Tuning a nanobody against cyclic pyranopterin monophosphate synthase

The target, cyclic pyranopterin monophosphate synthase: MAKKGRLVVRQAHHERKRRVVVRQAQHERKPTARPEPVEGRALSHVDARGRVKMVDVGDKPVTSREAIARGSITMSREALRLIRRGAVKKGDPLQTARLAGILAAKQTPALIPLCHTLPLSSVNVELTARARGYDIEARVRTASQTGVEMEALTAVAVAALTVYDMLKAVDKTMVIGDIRVMLKSGGRSGTYRRI

The starting nanobody (VHH): DVQLVESGGGLVQPGGSLRLSCAASGFIDSMELQGWFRQAPGKEREFIGAIDKSGGNTFYAVSEKGRFTISRDNSKNTLYLQMNSLRPEDTAVYYCAALVLLRGGGLWALYWGQGTLVTVSS

In silico complex, binder last:
Amino acid sequence: MAKKGRLVVRQAHHERKRRVVVRQAQHERKPTARPEPVEGRALSHVDARGRVKMVDVGDKPVTSREAIARGSITMSREALRLIRRGAVKKGDPLQTARLAGILAAKQTPALIPLCHTLPLSSVNVELTARARGYDIEARVRTASQTGVEMEALTAVAVAALTVYDMLKAVDKTMVIGDIRVMLKSGGRSGTYRRI
Amino acid sequence: DVQLVESGGGLVQPGGSLRLSCAASGFIDSMELQGWFRQAPGKEREFIGAIDKSGGNTFYAVSEKGRFTISRDNSKNTLYLQMNSLRPEDTAVYYCAALVLLRGGGLWALYWGQGTLVTVSS
């Protein structure tokens, strides 16, 4: 199935430029005492100096980035049966977990403070039945200067927690585990794949 | 408490366009995400896309080819799905859904509309 994420790109693009500027400024300070005060004078004479700093486009290009994360939740046969029969008291745990995971991917900076807000063009969260529970996979795509593995991991984690919350009255022994990155692509270091 | 009412389904020829609406009421401030799903005969319900409560971020299924656009009119509490270049395989019942953050009962509740049928046929 040819697919495309896309329509969200515009809102998220406003966030990317901050990281580039910060990193460039940091690299020039190392020789002497504190050249940082010199940056303040840039506010009056920046036009000539600003042109030079703003041409540094080589550090981190905006590229198409993708990440896949996986995890699992194990549960009793009774809990599995309730899900399959559509008999869970709180509603449809699989579709609820899918949507909660999608929301969590977007909200990753609120949960992981050092992550920057990113323009997510596509988020997919799938839950697949297994003998002992569900496997959960999140795929996230963006156009940005940083990868989206944290968004994918967060989506998996929150989807798993959502299933746990909806089934906990029936099964107190559920285990969320095996949360890991399976694919990360689009960075300068190339593609990472977990076997 | 949450009500979602879809409208705008019907018969349309291949290549045509259709706009679906979903009027929402109840717990509006707690609707963190609203979205569209569809279910073709004999298939499982398929995610199409969603929009957050700010209206500024939309998310589409990886399978989506750009023919569908989700939007929302906050003044009317109405979610839209614009469908263009429709094909026979787009024939399905289309459902509106809302993910709601509930106090005291759990983290999330997912509410569904009744569905509206879209038939794409010559």

The site centred on a target helix with a hydrophobic face, made of Leu99, Ile102 and Leu103 and bordered by the more polar Gln95, Thr96, Arg98 and Lys106. The binder met it with all three CDR loops and with framework residues Phe37, Phe47 and Trp112, while its Phe59 and Val62 reached a neighbouring target strand at Val123 and Asn124.

Residues are numbered sequentially along each chain, not by an antibody scheme, and both chains have a Leu99. All structures and changes in binding described here were computed, not measured. Each mutant was built from, and compared with, the best design so far, called the incumbent.

1. W108L probably impaired binding, according to the prediction. In the binder's CDR3, Trp108 had rested against target Leu103. The leucine instead touched target Leu7 and formed a backbone-to-backbone hydrogen bond with it as the binder shifted. The new contacts apparently did not make up for taking a broad aromatic ring off the helix, and Trp108 stayed.

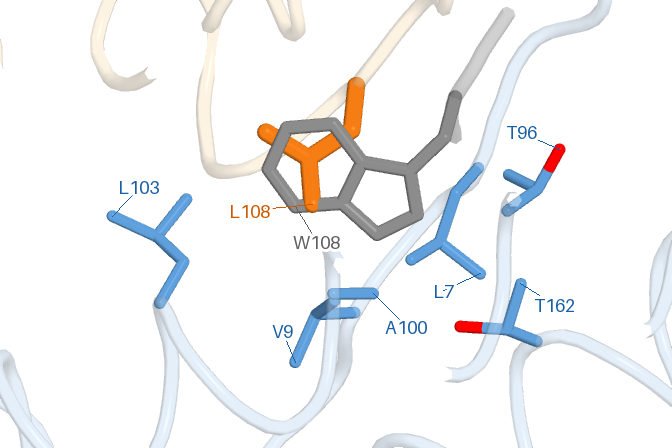
W108L, with the old side chain in gray, the new one in orange and target residues in blue, including Leu7, Ala100, Leu103 and Thr162. Only one of the repeated predictions is pictured each time, with dashes for its possible hydrogen bonds; only those that persist from model to model count as bonds in the text.

2. The L99V mutant was predicted to engage the target far less strongly than the incumbent did. The binder's Leu99, in CDR3, had lain against target Leu99, but with valine no reliable complex emerged. Valine is shorter and branches close to the backbone, so it may have been unable to fill the same space.

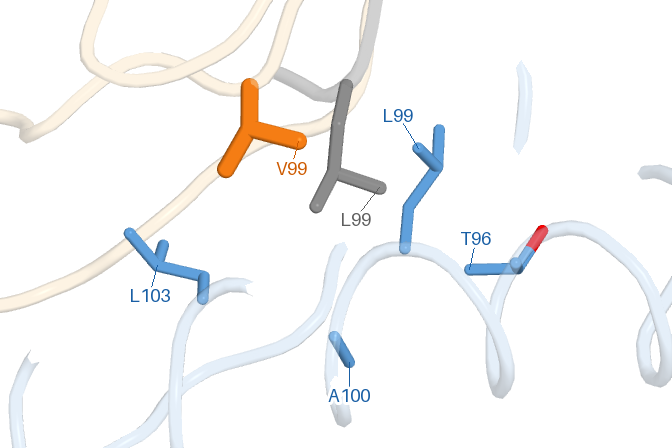
The binder's L99V edit beside target Thr96, Leu99, Ala100 and Leu103.

3. With E32K, the binder appeared in the model to hold the target about as tightly. This CDR1 position touched target Leu103 as either glutamate or lysine, although the pose moved. Tolerance of a charge reversal suggested that the contact owed little to charge. With no clear gain, Glu32 was retained.

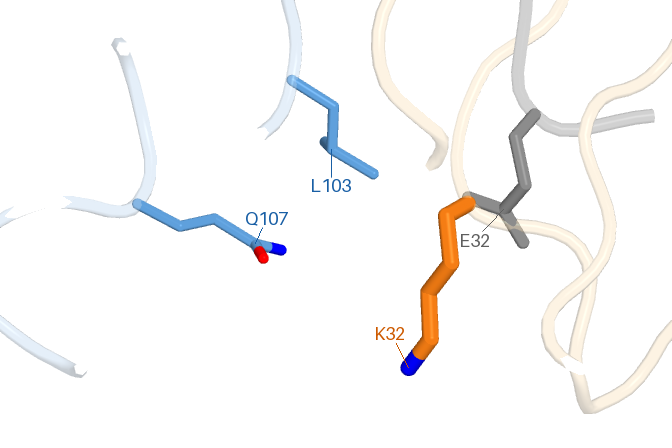
E32K beside target Leu103 and Gln107.

4. For E32V with T58Y, the computed call was far worse. Binder Glu32 had touched target Leu103, while Thr58 in CDR2 had no lasting contact, and the mutant could not be placed with confidence. A branched valine or a bulky tyrosine might have disturbed its loop, but the two effects could not be separated.

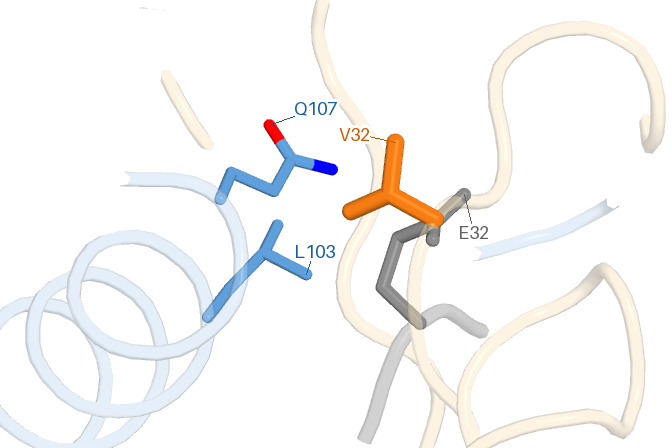
E32V with target Leu103 and Gln107.

5. The mutant carrying L33G and L110D was predicted to be a far worse binder than the incumbent. Leu33 in CDR1 had spanned target Leu99, Ile102 and Leu103, and Leu110 in CDR3 had met target Gln95 and Thr96. No dependable pose remained. Glycine removes a side chain and aspartate brings a charge that is costly to bury, so either edit could have done the damage.

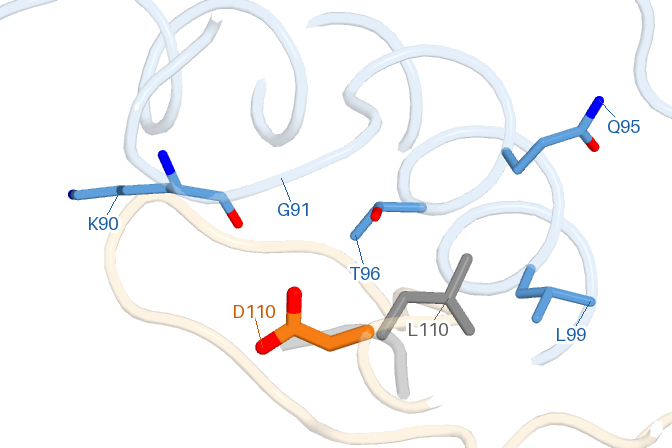
L110D, with the mutant laid onto the earlier design's pose, near target Lys90, Gln95, Thr96 and Leu99.

6. D29S and N57S together probably improved binding, as modelled. Position 29 in CDR1 had no persistent target contact before or after, while position 57 in CDR2 stayed against target Lys106. The smaller serine may have let the binder settle better, since the pose shifted, but the contacts did not show which edit helped. Both were carried forward in the new incumbent.

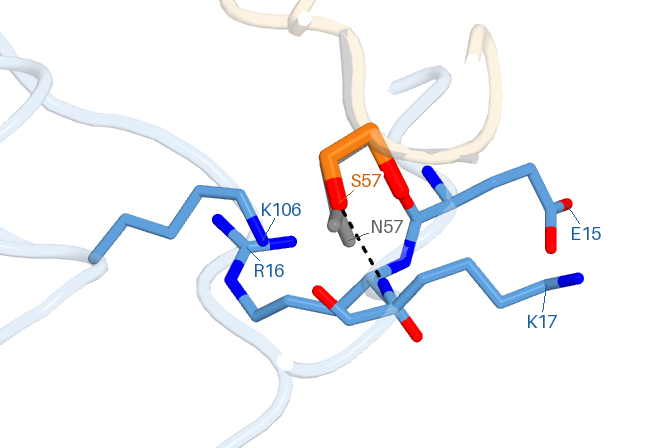
N57S, with the old binder laid onto the new pose, near target Glu15, Arg16, Lys17 and Lys106.

7. The L107K mutant engaged the target far less strongly than the incumbent in the prediction. Leu107 in CDR3 had made a backbone hydrogen bond to target Asp165. Lysine found no stable partner, the binder moved, and its Trp108 lost touch with target Ala100. Lysine has the same backbone atoms as leucine, so the new side chain presumably changed how the loop sat.

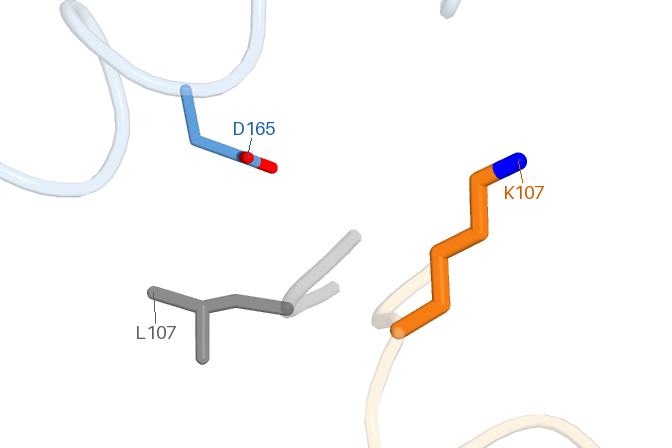
L107K beside target Asp165.

8. With S54T, the modelled binder appeared to bind about as tightly. Neither serine nor threonine at this CDR2 position held a contact with the target, which may explain why an extra methyl group mattered little. The pose shifted and binder Ser57 gained a hydrogen bond to target Lys106, but this brought no clear advantage and the edit was not kept.

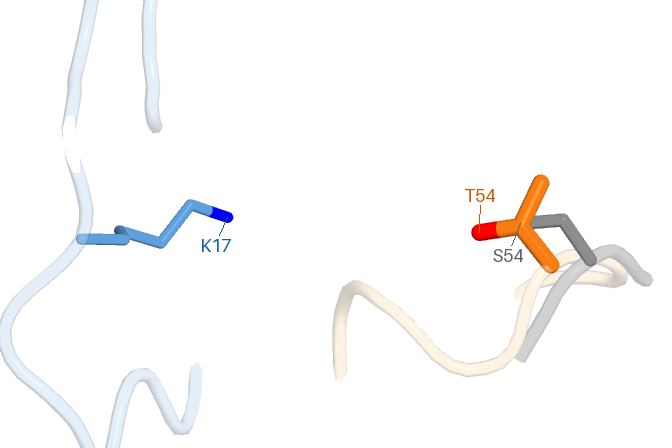
S54T beside target Lys17.

9. For K53I with L99F, the predicted verdict was far worse. Lys53 in CDR2 had made no regular contact, whereas binder Leu99 had nestled against target Leu99 and Ala100. The mutant had no trustworthy binding arrangement. Crowding by the phenylalanine ring was a plausible cause, though this pair alone could not establish it.

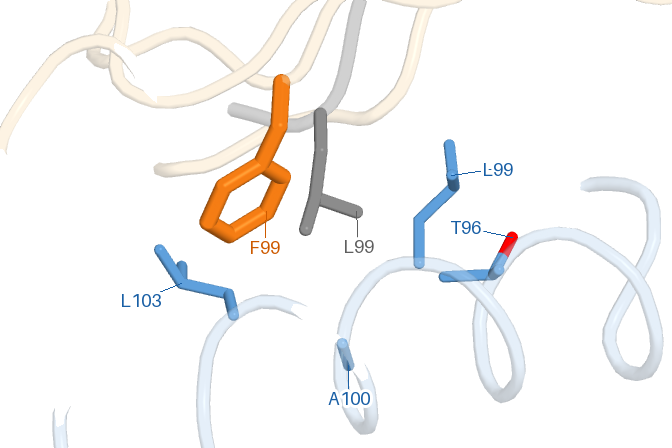
The binder's L99F edit, with the mutant laid onto the earlier design's pose, among target Thr96, Leu99, Ala100 and Leu103.

10. The mutant combining G56A and G105L was computed to be a worse binder than the incumbent. Position 56 in CDR2 had no steady partner in either form. Gly105 in CDR3 had just grazed target Lys90, and leucine lost that touch in a shifted pose. Glycine allows backbone turns that other residues resist, so either replacement could have strained a loop.

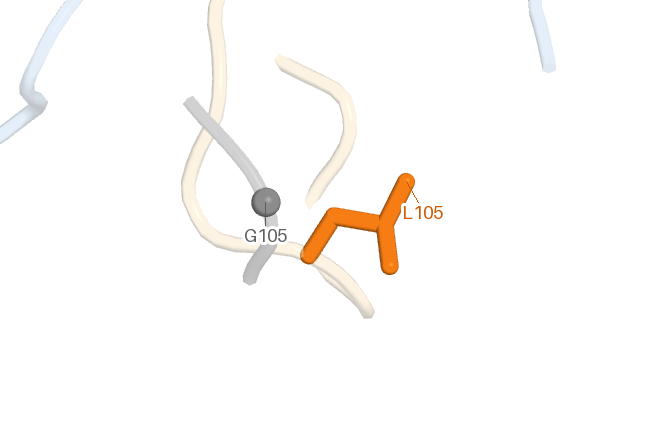
G105L, with the old binder laid onto the new pose and no target residue close enough to draw.

11. L99F on its own probably impaired binding severely, by the prediction. The leucine's fit against target Leu99 and Ala100 gave way to a complex too uncertain to interpret, so this edit did not need K53I to do harm. With the smaller valine also faring badly, the position seemed to require leucine's shape as well as its hydrophobicity.

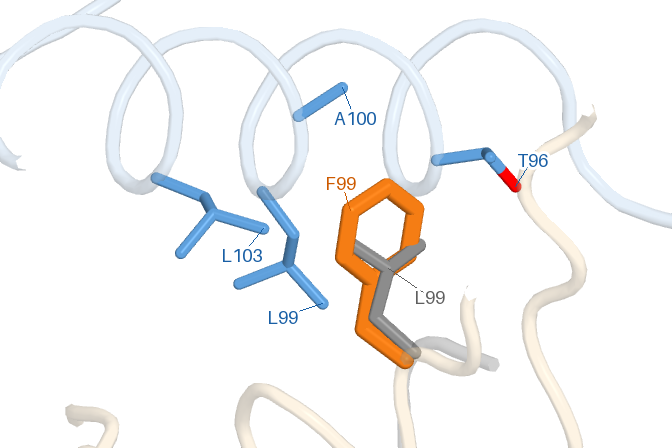
The binder's L99F edit beside target Thr96, Leu99, Ala100 and Leu103.

12. The L33Y mutant was expected to engage the target far less strongly than the incumbent did. Binder Leu33 had sat across target Leu99, Ile102 and Leu103, and tyrosine yielded no convincing pose. Its rigid ring and polar hydroxyl were probably hard to accommodate against this aliphatic patch.

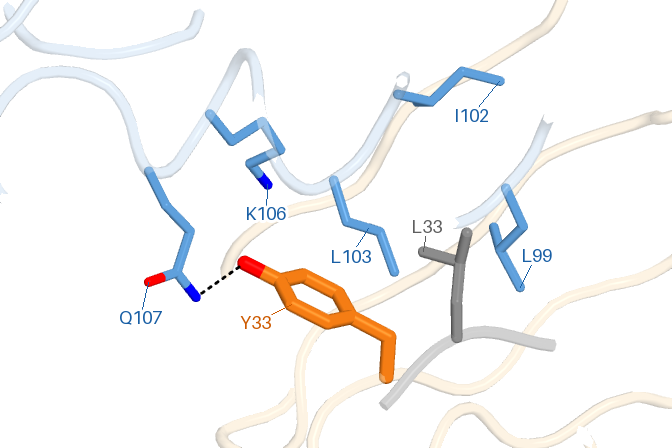
L33Y among target Leu99, Ile102, Leu103, Lys106 and Gln107.

13. With L33A and L107S, the binder appeared in the prediction to bind far less tightly. Its Leu33 had covered the helix's hydrophobic face and its Leu107 had made the backbone hydrogen bond to target Asp165, but the mutant could not be reliably positioned. Alanine may have left a cavity, serine may have unsettled CDR3, or both.

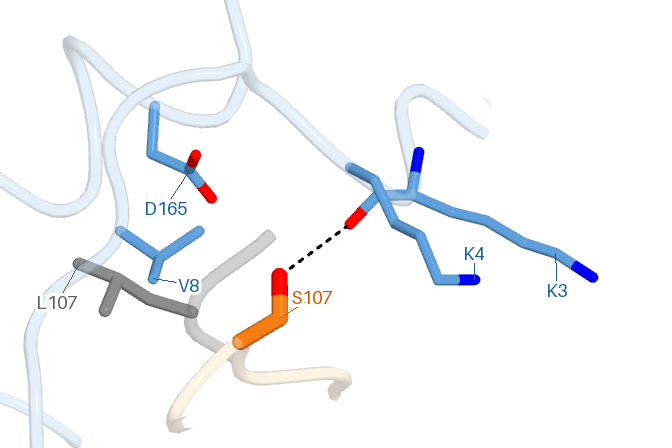
L107S near target Lys3, Lys4, Val8 and Asp165.

14. For E32N, the computed call was no real difference. Asparagine kept the glutamate's contact with target Leu103 while the pose shifted. Acidic, basic and neutral polar side chains had now performed similarly here, which again argued against a role for charge. The incumbent kept Glu32.

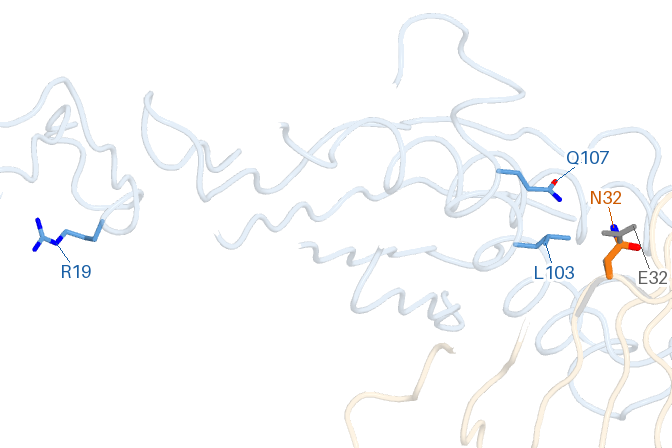
E32N near target Arg19, Leu103 and Gln107.

15. The L33M mutant was predicted to be a better binder than the incumbent. Methionine touched the same target residues as leucine, namely Leu99, Ile102 and Leu103, in an adjusted pose. The partners alone therefore did not explain the gain, but a longer, flexible, unbranched side chain may have moulded to the patch in a way that leucine and the rigid tyrosine could not. L33M joined D29S and N57S in the incumbent.

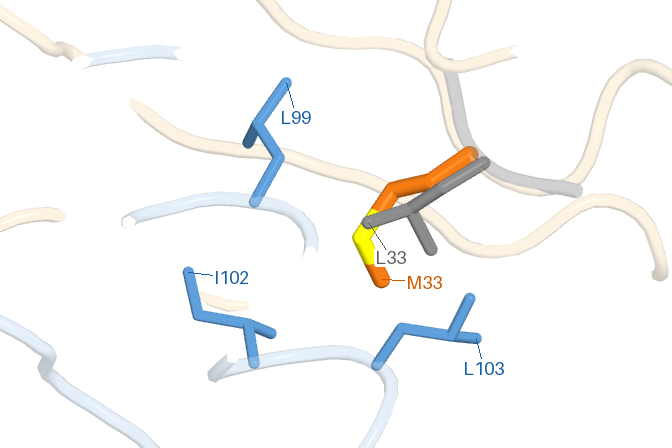
L33M beside target Leu99, Ile102 and Leu103.

16. L107K, made on this new incumbent, probably weakened binding greatly, as modelled. The backbone hydrogen bond to target Asp165 disappeared again. Binder Met33 also lost contact with target Leu99, and binder Tyr60 lost its backbone hydrogen bond to target Asn124. A new contact between binder Phe59 and target Lys106 evidently did not offset losses that reached well beyond CDR3.

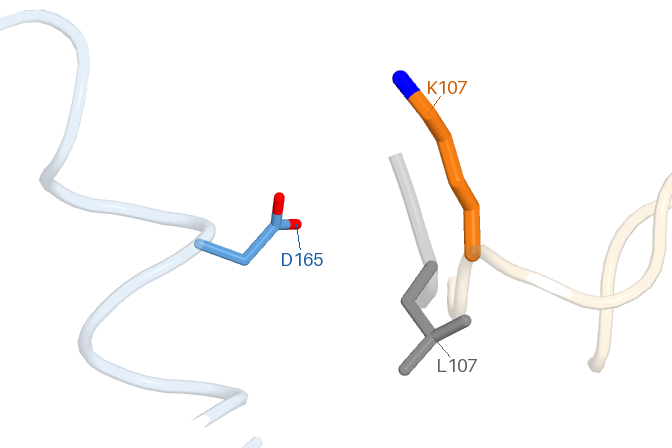
L107K shown with target Asp165.

17. The mutant with G105L and L107K was predicted to engage the target far less strongly than the incumbent did. Binder position 105 lost its faint touch on target Lys90, and Met33 again parted from target Leu99. Binder Lys107 lacked the bond to target Asp165 and lay near target Lys90, where the like charges could repel. L107K alone had already been very damaging, so the contribution of G105L was unclear.

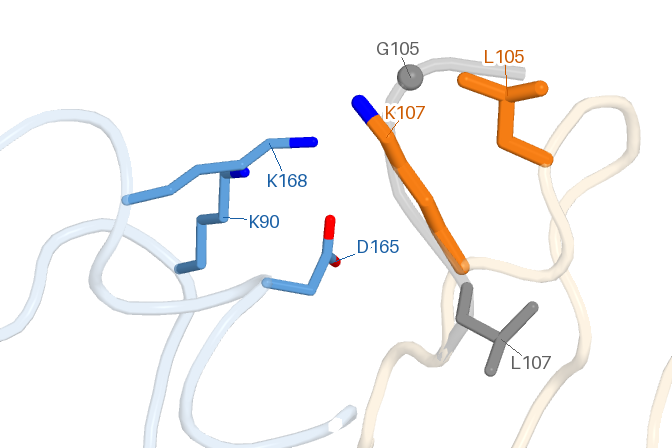
L107K and G105L, with the old binder laid onto the new pose, near target Lys90, Asp165 and Lys168.

The best design overall carried D29S, L33M and N57S. It was predicted to bind far better than the starting nanobody, and its interface was modelled with confidence.

Its sequence: DVQLVESGGGLVQPGGSLRLSCAASGFISSMEMQGWFRQAPGKEREFIGAIDKSGGSTFYAVSEKGRFTISRDNSKNTLYLQMNSLRPEDTAVYYCAALVLLRGGGLWALYWGQGTLVTVSS

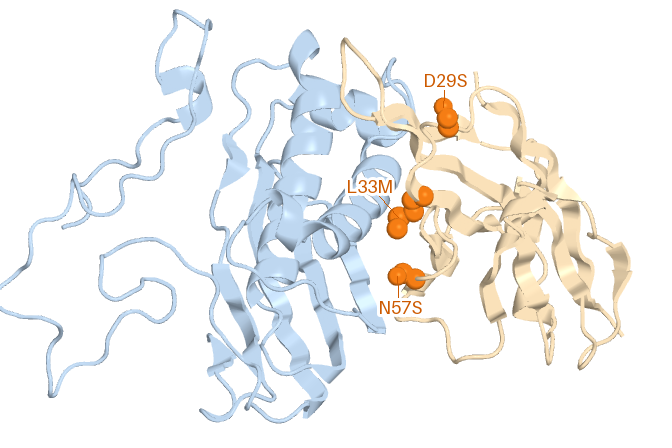
The whole final complex, with the target in pale blue, the binder in pale orange and the side chains changed by D29S, L33M and N57S as orange spheres.

What did this target want from a binder? Above all, the predictions favored closely fitted hydrophobic side chains over its Leu99, Ala100, Ile102 and Leu103. Methionine did best at binder position 33, with leucine workable. Leucine beat both a smaller and a larger residue at binder position 99, and tryptophan beat leucine at 108. Binder Phe37, Phe47, Phe59, Leu110 and Trp112 completed the cover of the helix, though none was edited alone.

Around that core, the favored design made polar contacts. Its Asp52 formed a salt bridge and its Ser57 a hydrogen bond with target Lys106, although Ser57 was only introduced together with Ser29. Backbone hydrogen bonds tied binder Tyr60 to target Asn124 and binder Leu107 to target Asp165. Binder position 32 accepted polar residues of any charge, and 54 took serine or threonine.

The predictions argued most strongly against giving the binder tyrosine at 33, valine or phenylalanine at 99, or lysine at 107. They also disfavored mutants with tiny residues at 33, aspartate at 110, serine at 107, valine at 32 with tyrosine at 58, or replacements for Gly56 and Gly105, although that evidence came only from paired edits.